# Side-chain substitutions in a minibinder against an archaeal PHP domain-containing protein

The target was a PHP domain-containing protein from Archaea.

Target sequence: MPNSNSRGRIYDLHIHLDTHSPVRFSPSDYYVTLLELGIATAGFVMHDATPACEPLEGIAAYFGIERTIPRTGARHMKADYSLAHATCGHDLADLVGNMVRERIDILAHPFAPGVLCSDWDYLLDMMSEHTIAIEYNASYGGPAWLYEQAESQGVQITFGSDAHSPDQLSIDIPPFITPLSELPFVARRV

Starting minibinder: MEYEFKNEEERERFKQELAEAIFKALKARGGNDEDLRLKAEKYVEELSPRELRLAAYLIEKKRRQQ

Predicted structure:
Amino acid sequence: MPNSNSRGRIYDLHIHLDTHSPVRFSPSDYYVTLLELGIATAGFVMHDATPACEPLEGIAAYFGIERTIPRTGARHMKADYSLAHATCGHDLADLVGNMVRERIDILAHPFAPGVLCSDWDYLLDMMSEHTIAIEYNASYGGPAWLYEQAESQGVQITFGSDAHSPDQLSIDIPPFITPLSELPFVARRV
Amino acid sequence: MEYEFKNEEERERFKQELAEAIFKALKARGGNDEDLRLKAEKYVEELSPRELRLAAYLIEKKRRQQ
């Protein structure tokens, strides 16, 4: 049975080339696993830096940035797309407000431990108004009600594994994931 | 993620197997057989020793999970 994006190709827009250790991975390190899993579009990212472009035969590769915001040193980064890193202590209303100002495409893992949101209805309306996608993150998961509500309010939902090594790639993709062709930053690149 | 080849013969056999696996995966996505085979072979030939060991590790890990 094909997944929710069966009419479109399988994608993963959150694949790390950096880690919290000295070990780093290149797009080539992920390549064989991407092919074996049937992933057609791969978005490679680093924390607060954009990876160098590297073509992969048979894979549409995007090179993005996972940003820590607000932050002084991040203002001049070129990338195909961007995510805002949501982490313990963040208030999502404040974070999304900063995303609007800095034109960031995707709110990463909004259900990560310690992330705070007092009003999801307001947050999702703001994201819809400003064309900010919400991520379903395979590493952190998230409740179905959040993504159902996001759909109902017109918020696009991206998929990301948050892989930090090739063996962490996942194709356990929920049915509510927005097809790649409908994401605005994909049209911007093409 | 550690893998060591026993000898050069094992390493070369793995390179041939890997190129075939990549070719089959690329063929499933469409394209000219001879062109895709050359691309798969070139990709494997250009892998560093580290990259080749990583590929071997990942394939062995997958086999053990089956």

All structures and outcomes described here were computed, and none was checked by experiment.

1. With the starting design as the reference, the first candidate carried Tyr43Trp, in the binder's second helix. Tyr43 hydrogen-bonded to the backbone of target Ser28 and packed against Tyr31. The candidate scored below the reference, and its position on the target was uncertain. Tryptophan is bulkier and lacks the hydroxyl, so it may have disturbed both interactions.

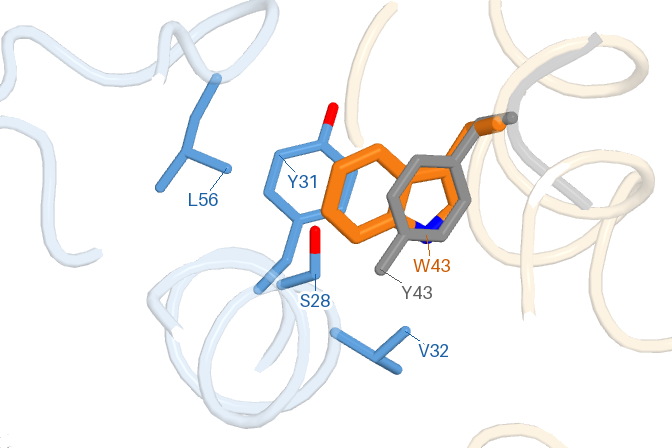
Tyr43Trp overlaid on the reference pose near Ser28, Tyr31 and Val32, with the old side chain gray, the new one orange and target residues blue. Only one of the repeated predictions is pictured each time, with dashes for its possible hydrogen bonds; the discussion ignores those that don't recur across predictions.

2. Lys62Phe replaced a lysine in the binder's third helix that formed a salt bridge with target Glu36. Predicted affinity decreased. No reliable binding mode emerged, but a neutral ring was presumably a poor partner for the carboxylate.

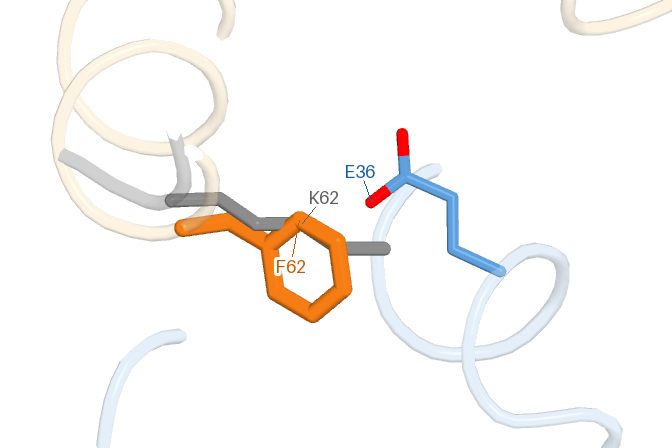
Lys62Phe overlaid on the reference pose, beside target Glu36.

3. Lys61Val altered the neighboring lysine, which lay against target Asp167 and made a salt bridge with it. Predicted affinity was lower, and the binder could not be placed with confidence. Valine has neither the reach nor the charge for that pairing, which probably contributed.

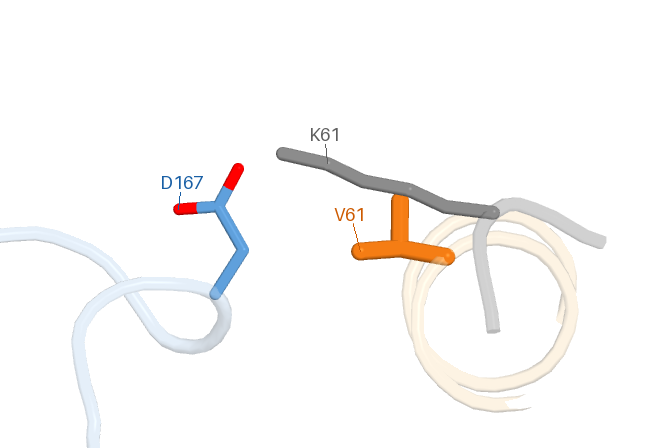
Lys61Val overlaid on the reference pose, beside target Asp167.

4. Leu58Gln changed a third-helix residue that rested on target Pro166 and Asp167. This candidate scored below the reference and had no dependable pose. A polar amide may have suited the nonpolar proline ring less well than leucine did.

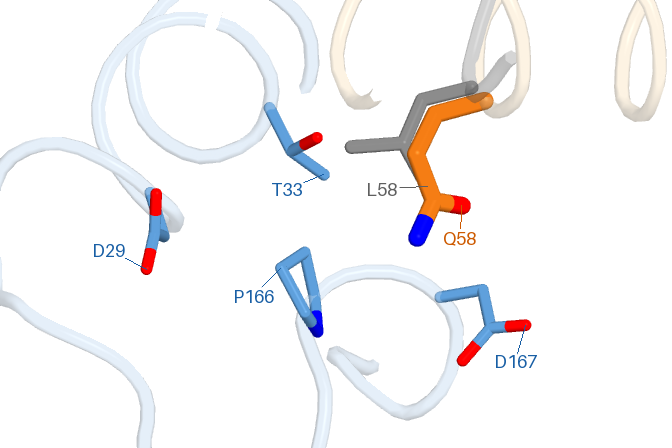
Leu58Gln overlaid on the reference pose, with target Asp29, Thr33, Pro166 and Asp167.

5. Leu18Lys lay in the binder's first helix, where the leucine packed against target Val32. The substitution decreased predicted affinity and left the docking uncertain. Placing a charge against valine would cost hydration without offering a pairing in return, a plausible reason for the drop.

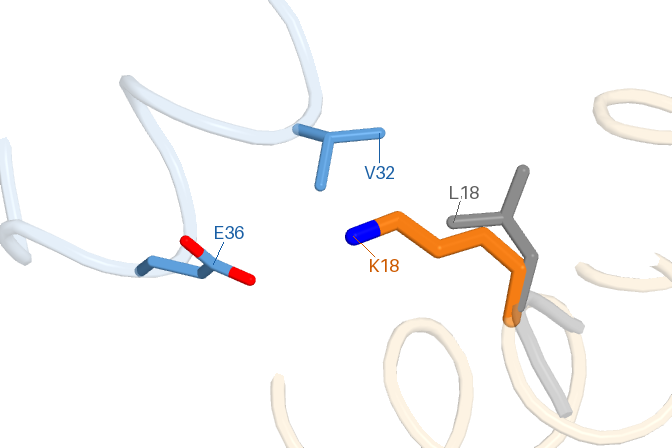
Leu18Lys overlaid on the reference pose, near target Val32 and Glu36.

6. Glu51Asn replaced a third-helix glutamate that sat close to target Asp29, another negative charge. The candidate scored below the reference, with no trustworthy pose. Evidently, removing the like charge was not enough to improve the prediction.

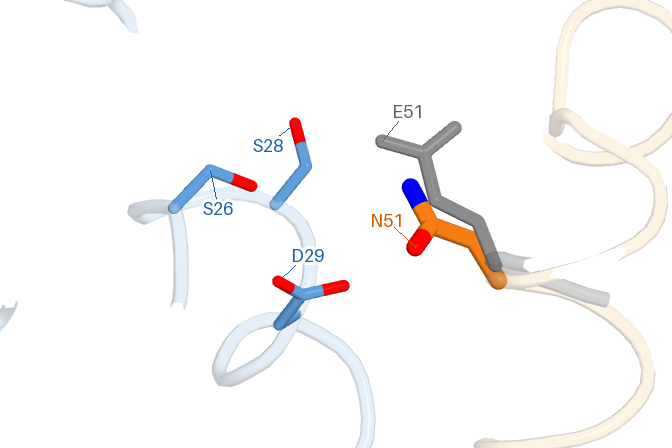
Glu51Asn with target Ser26, Ser28 and Asp29.

7. Lys62Tyr returned to the binder lysine that paired with target Glu36. Predicted affinity was lower, and the arrangement of the complex remained unclear. Tyrosine can donate a hydrogen bond, but like phenylalanine it is bulky and uncharged, and it apparently could not stand in for lysine.

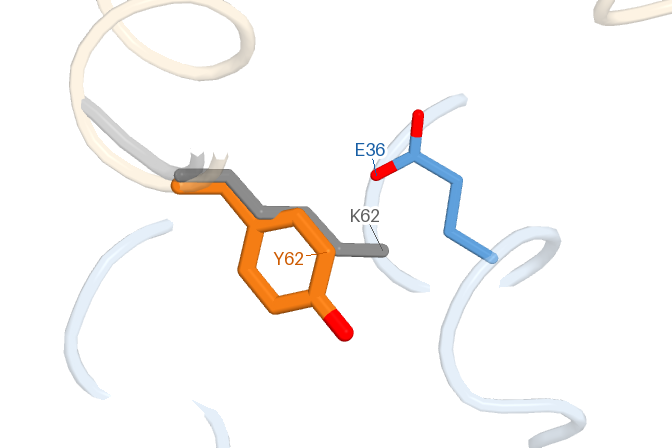
Lys62Tyr overlaid on the reference pose, beside target Glu36.

8. Arg29Ile changed a first-helix arginine that lay along target Leu35 and hydrogen-bonded to the backbone of the loop residues Ile39 and Gly58. Predicted affinity was essentially unchanged, and the reference was retained. The binder adopted a different pose, in which Ile29 had no consistent contact with the target. The similar result therefore did not show that arginine was dispensable in the original pose.

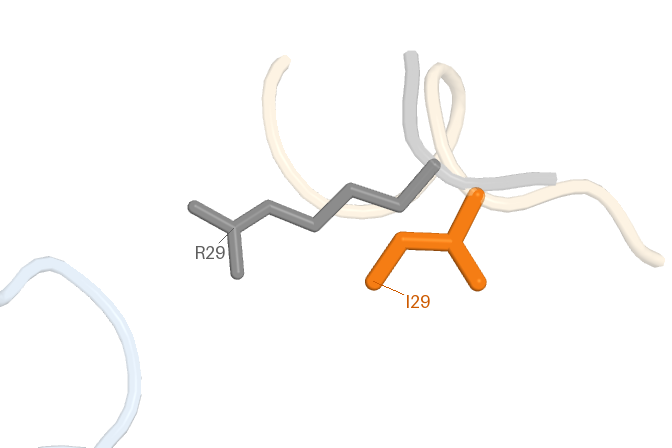
Arg29Ile with the reference binder overlaid on the candidate's pose and no target residue near enough to draw.

9. Leu58Phe put an aromatic ring in place of the binder leucine that touched target Pro166 and Asp167. Predicted affinity decreased, and no convincing pose was found. Since both glutamine and the nonpolar phenylalanine had fallen short, shape seemed to matter here as well as hydrophobicity.

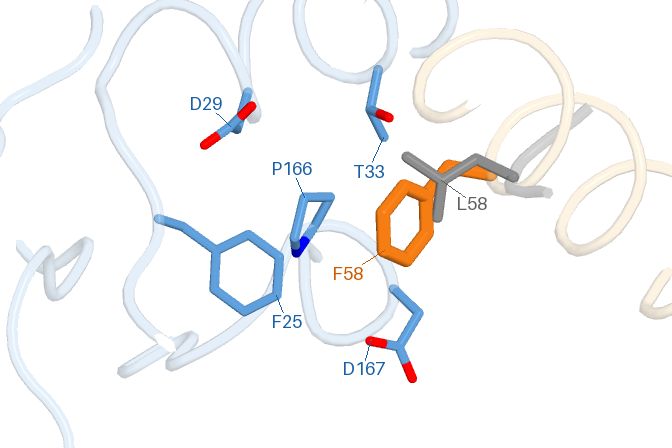
Leu58Phe among target Phe25, Asp29, Thr33, Pro166 and Asp167.

10. Leu18Phe enlarged the first-helix side chain that met target Val32. The candidate scored below the reference and could not be positioned reliably. Unlike lysine, phenylalanine kept the site nonpolar, but its rigid ring may have fitted the valine less well than leucine did.

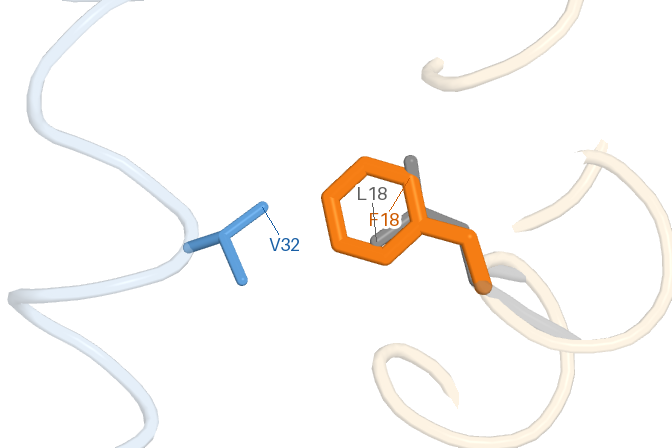
Leu18Phe overlaid on the reference pose, next to target Val32.

11. Glu51His was another substitution of the binder glutamate near target Asp29. Predicted affinity was lower, and the binding mode was unresolved. As with asparagine, the negative charge was gone, so the length or shape of the replacement may have been the problem.

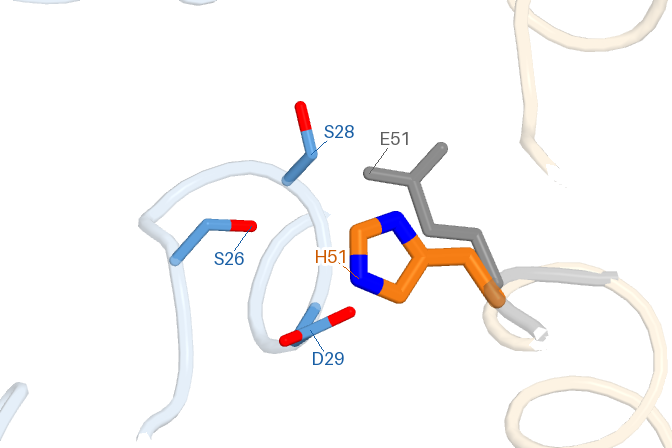
Glu51His overlaid on the reference pose, with target Ser26, Ser28 and Asp29.

12. Glu51Gln exchanged the same carboxylate, next to target Asp29, for an amide. Predicted affinity increased greatly, and this candidate became the reference. Gln51 only brushed target Ser26, Ser28 and Asp29, so new contacts hardly explained the size of the gain. More likely, glutamine relieved the repulsion while preserving glutamate's length and flexibility, a combination that neither asparagine nor histidine offered.

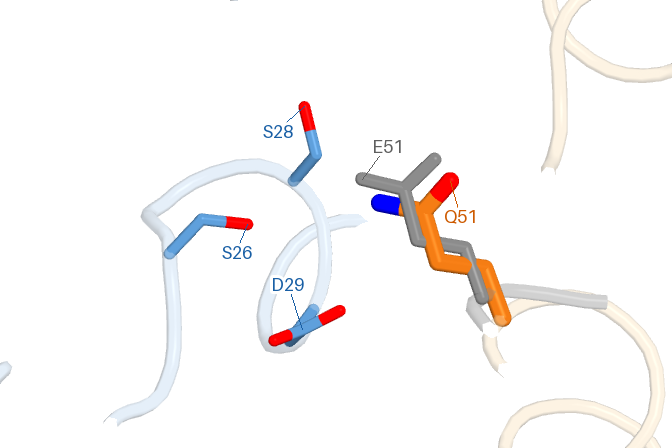
Glu51Gln with target Ser26, Ser28 and Asp29.

13. Leu18Tyr, made on the reference that now carried Gln51, replaced the leucine resting against target Val32. The candidate scored far below the reference. Tyr18 still touched Val32, but binder Ile22 lost its contact with that valine while Leu58 and Ile59 gained it. The larger ring appeared to rearrange the surrounding packing, consistent with the earlier result for phenylalanine.

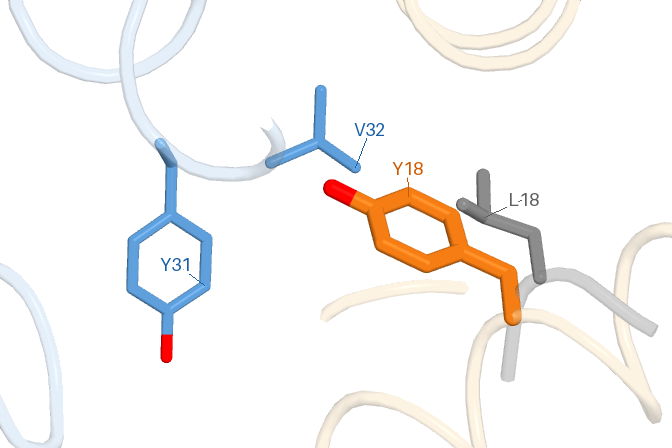
Leu18Tyr beside target Tyr31 and Val32.

14. Leu58Ile swapped the binder leucine on target Pro166 and Asp167 for its isomer. Predicted affinity was much lower. Ile58 touched Pro166 but no longer Asp167, and binder Ile22 came away from target Leu35. Isoleucine branches closer to the backbone, which may have spoiled a fit that glutamine and phenylalanine had also failed to reproduce.

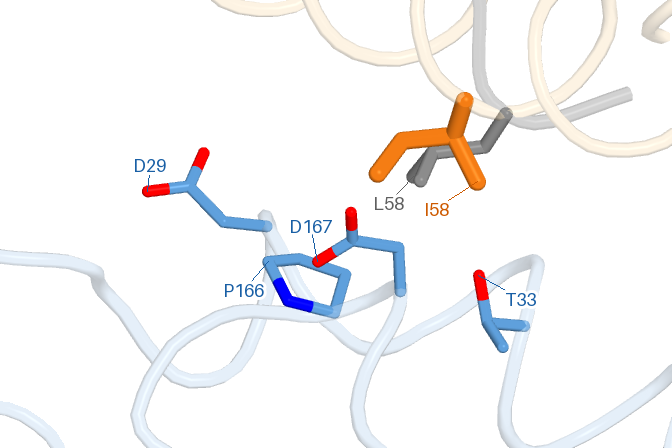
Leu58Ile with target Asp29, Thr33, Pro166 and Asp167.

15. Ile22Leu made the reverse exchange in the binder's first helix, where Ile22 spanned target Val32 and Leu35. Predicted affinity decreased. Leu22 kept the contact with Val32 but not with Leu35, suggesting that isoleucine's branching was better placed to cover this hydrophobic patch.

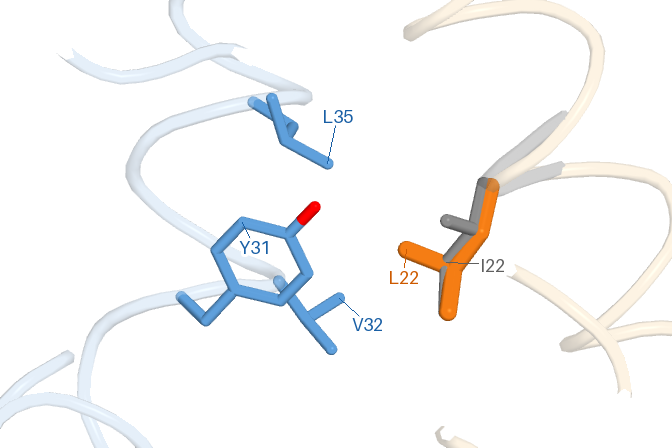
Ile22Leu near target Tyr31, Val32 and Leu35.

16. Gln51Asp put an acid at the binder position that lightly touched target Ser26, Ser28 and Asp29. The candidate scored below the reference. It docked differently, with Asp51 lying against target His85 and hydrogen-bonding to it. A short, negative side chain probably made the original position beside Asp29 less favorable.

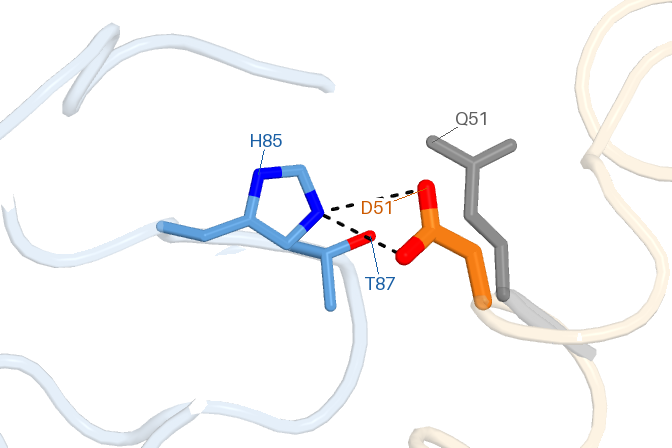
Gln51Asp near target His85 and Thr87, with the reference binder overlaid on the candidate's pose.

17. Arg50Tyr replaced a third-helix arginine that formed a salt bridge with target Asp29. Predicted affinity decreased sharply. Tyr50 merely grazed target Phe25, although binder Gln51 gained a hydrogen bond to Asp29. That neutral bond apparently could not make up for the lost charge pair.

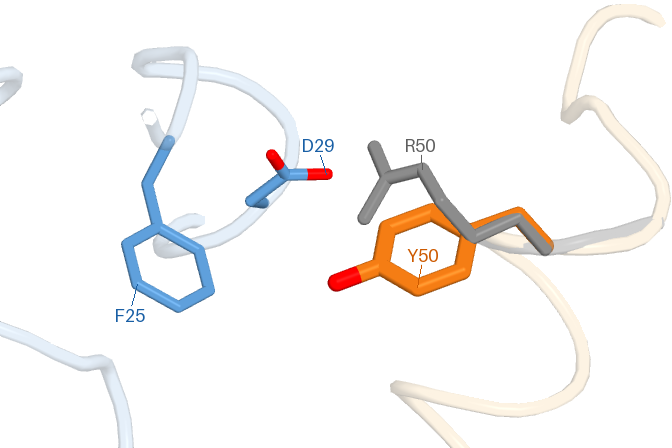
Arg50Tyr with target Phe25 and Asp29.

18. Ala25Gly removed a methyl group in the binder's first helix that packed against target Leu35. Predicted affinity was higher, and the candidate became the reference. The pose shifted, leaving Gly25 in faint contact with the target from Leu35 to Gly38. Binder Arg29 now reached Ala40, Tyr43 met Leu35, and Lys42 formed a salt bridge with Glu57. Meanwhile, binder Ile22 left Val32, and Leu26 and Lys39 left Glu57. Glycine usually destabilizes a helix, but here the space it freed may have let the binder settle more favorably.

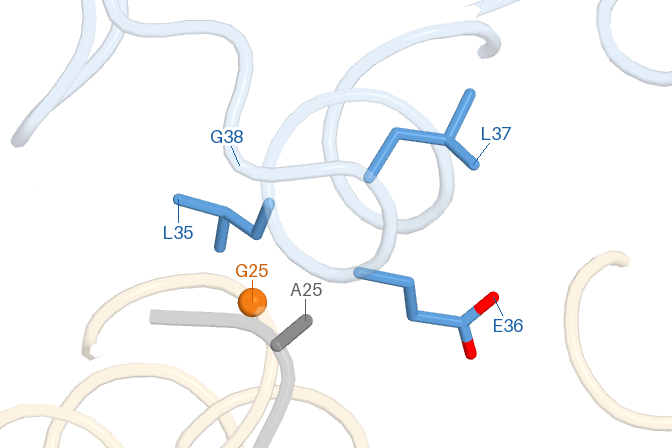
Ala25Gly beside target Leu35, Glu36, Leu37 and Gly38, with the reference binder overlaid on the candidate's pose.

The best design overall carried Ala25Gly + Glu51Gln. It scored far above the starting design, and its interface was predicted with confidence.

Final minibinder: MEYEFKNEEERERFKQELAEAIFKGLKARGGNDEDLRLKAEKYVEELSPRQLRLAAYLIEKKRRQQ

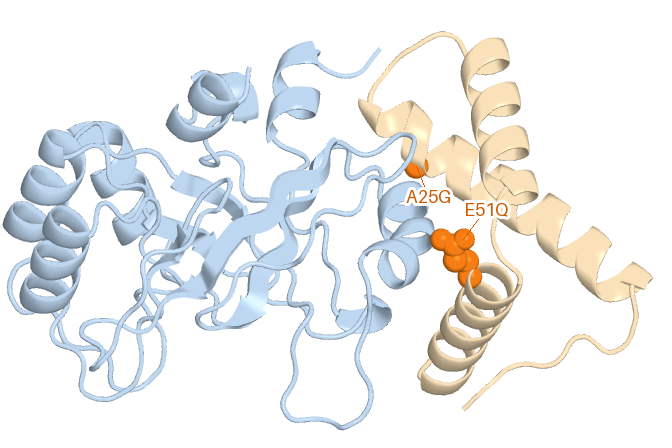
The final complex, with the target pale blue, the binder pale orange and the substituted positions, Gly25 and Gln51, as orange spheres.

Against this target, the predictions favored closely fitted aliphatic side chains at binder positions 18, 22 and 58. In the final model, Leu18 met target Val32, Ile22 met Leu35, and Leu58 met Pro166 and Asp167. Every replacement tried at these positions lowered predicted affinity, even an exchange of isomers. Tyrosine was preferred to tryptophan at position 43, which ended up against target Leu35 and Glu57, and glycine to alanine at position 25.

The target's acidic residues favored positive partners: binder Arg50 for Asp29, Lys61 for Asp167 and, though it was never varied, Lys42 for Glu57. Lys62 also outperformed aromatic replacements, but its salt bridge to Glu36 was absent from the final model. Binder Arg29 held the target's loop backbone at Ile39 and Gly58, although its contribution remained uncertain. Position 51, near target Asp29, favored the long, neutral amide of glutamine, which in the final model hydrogen-bonded to the backbone of Ser28.

The predictions argued against an acid, asparagine or histidine at position 51, against aromatic or polar replacements for Leu18 and Leu58, and against trading the basic residues at 50, 61 and 62 for uncharged ones. They also suggested judging a substitution by the whole interface, since a change as small as one methyl group altered contacts on another helix.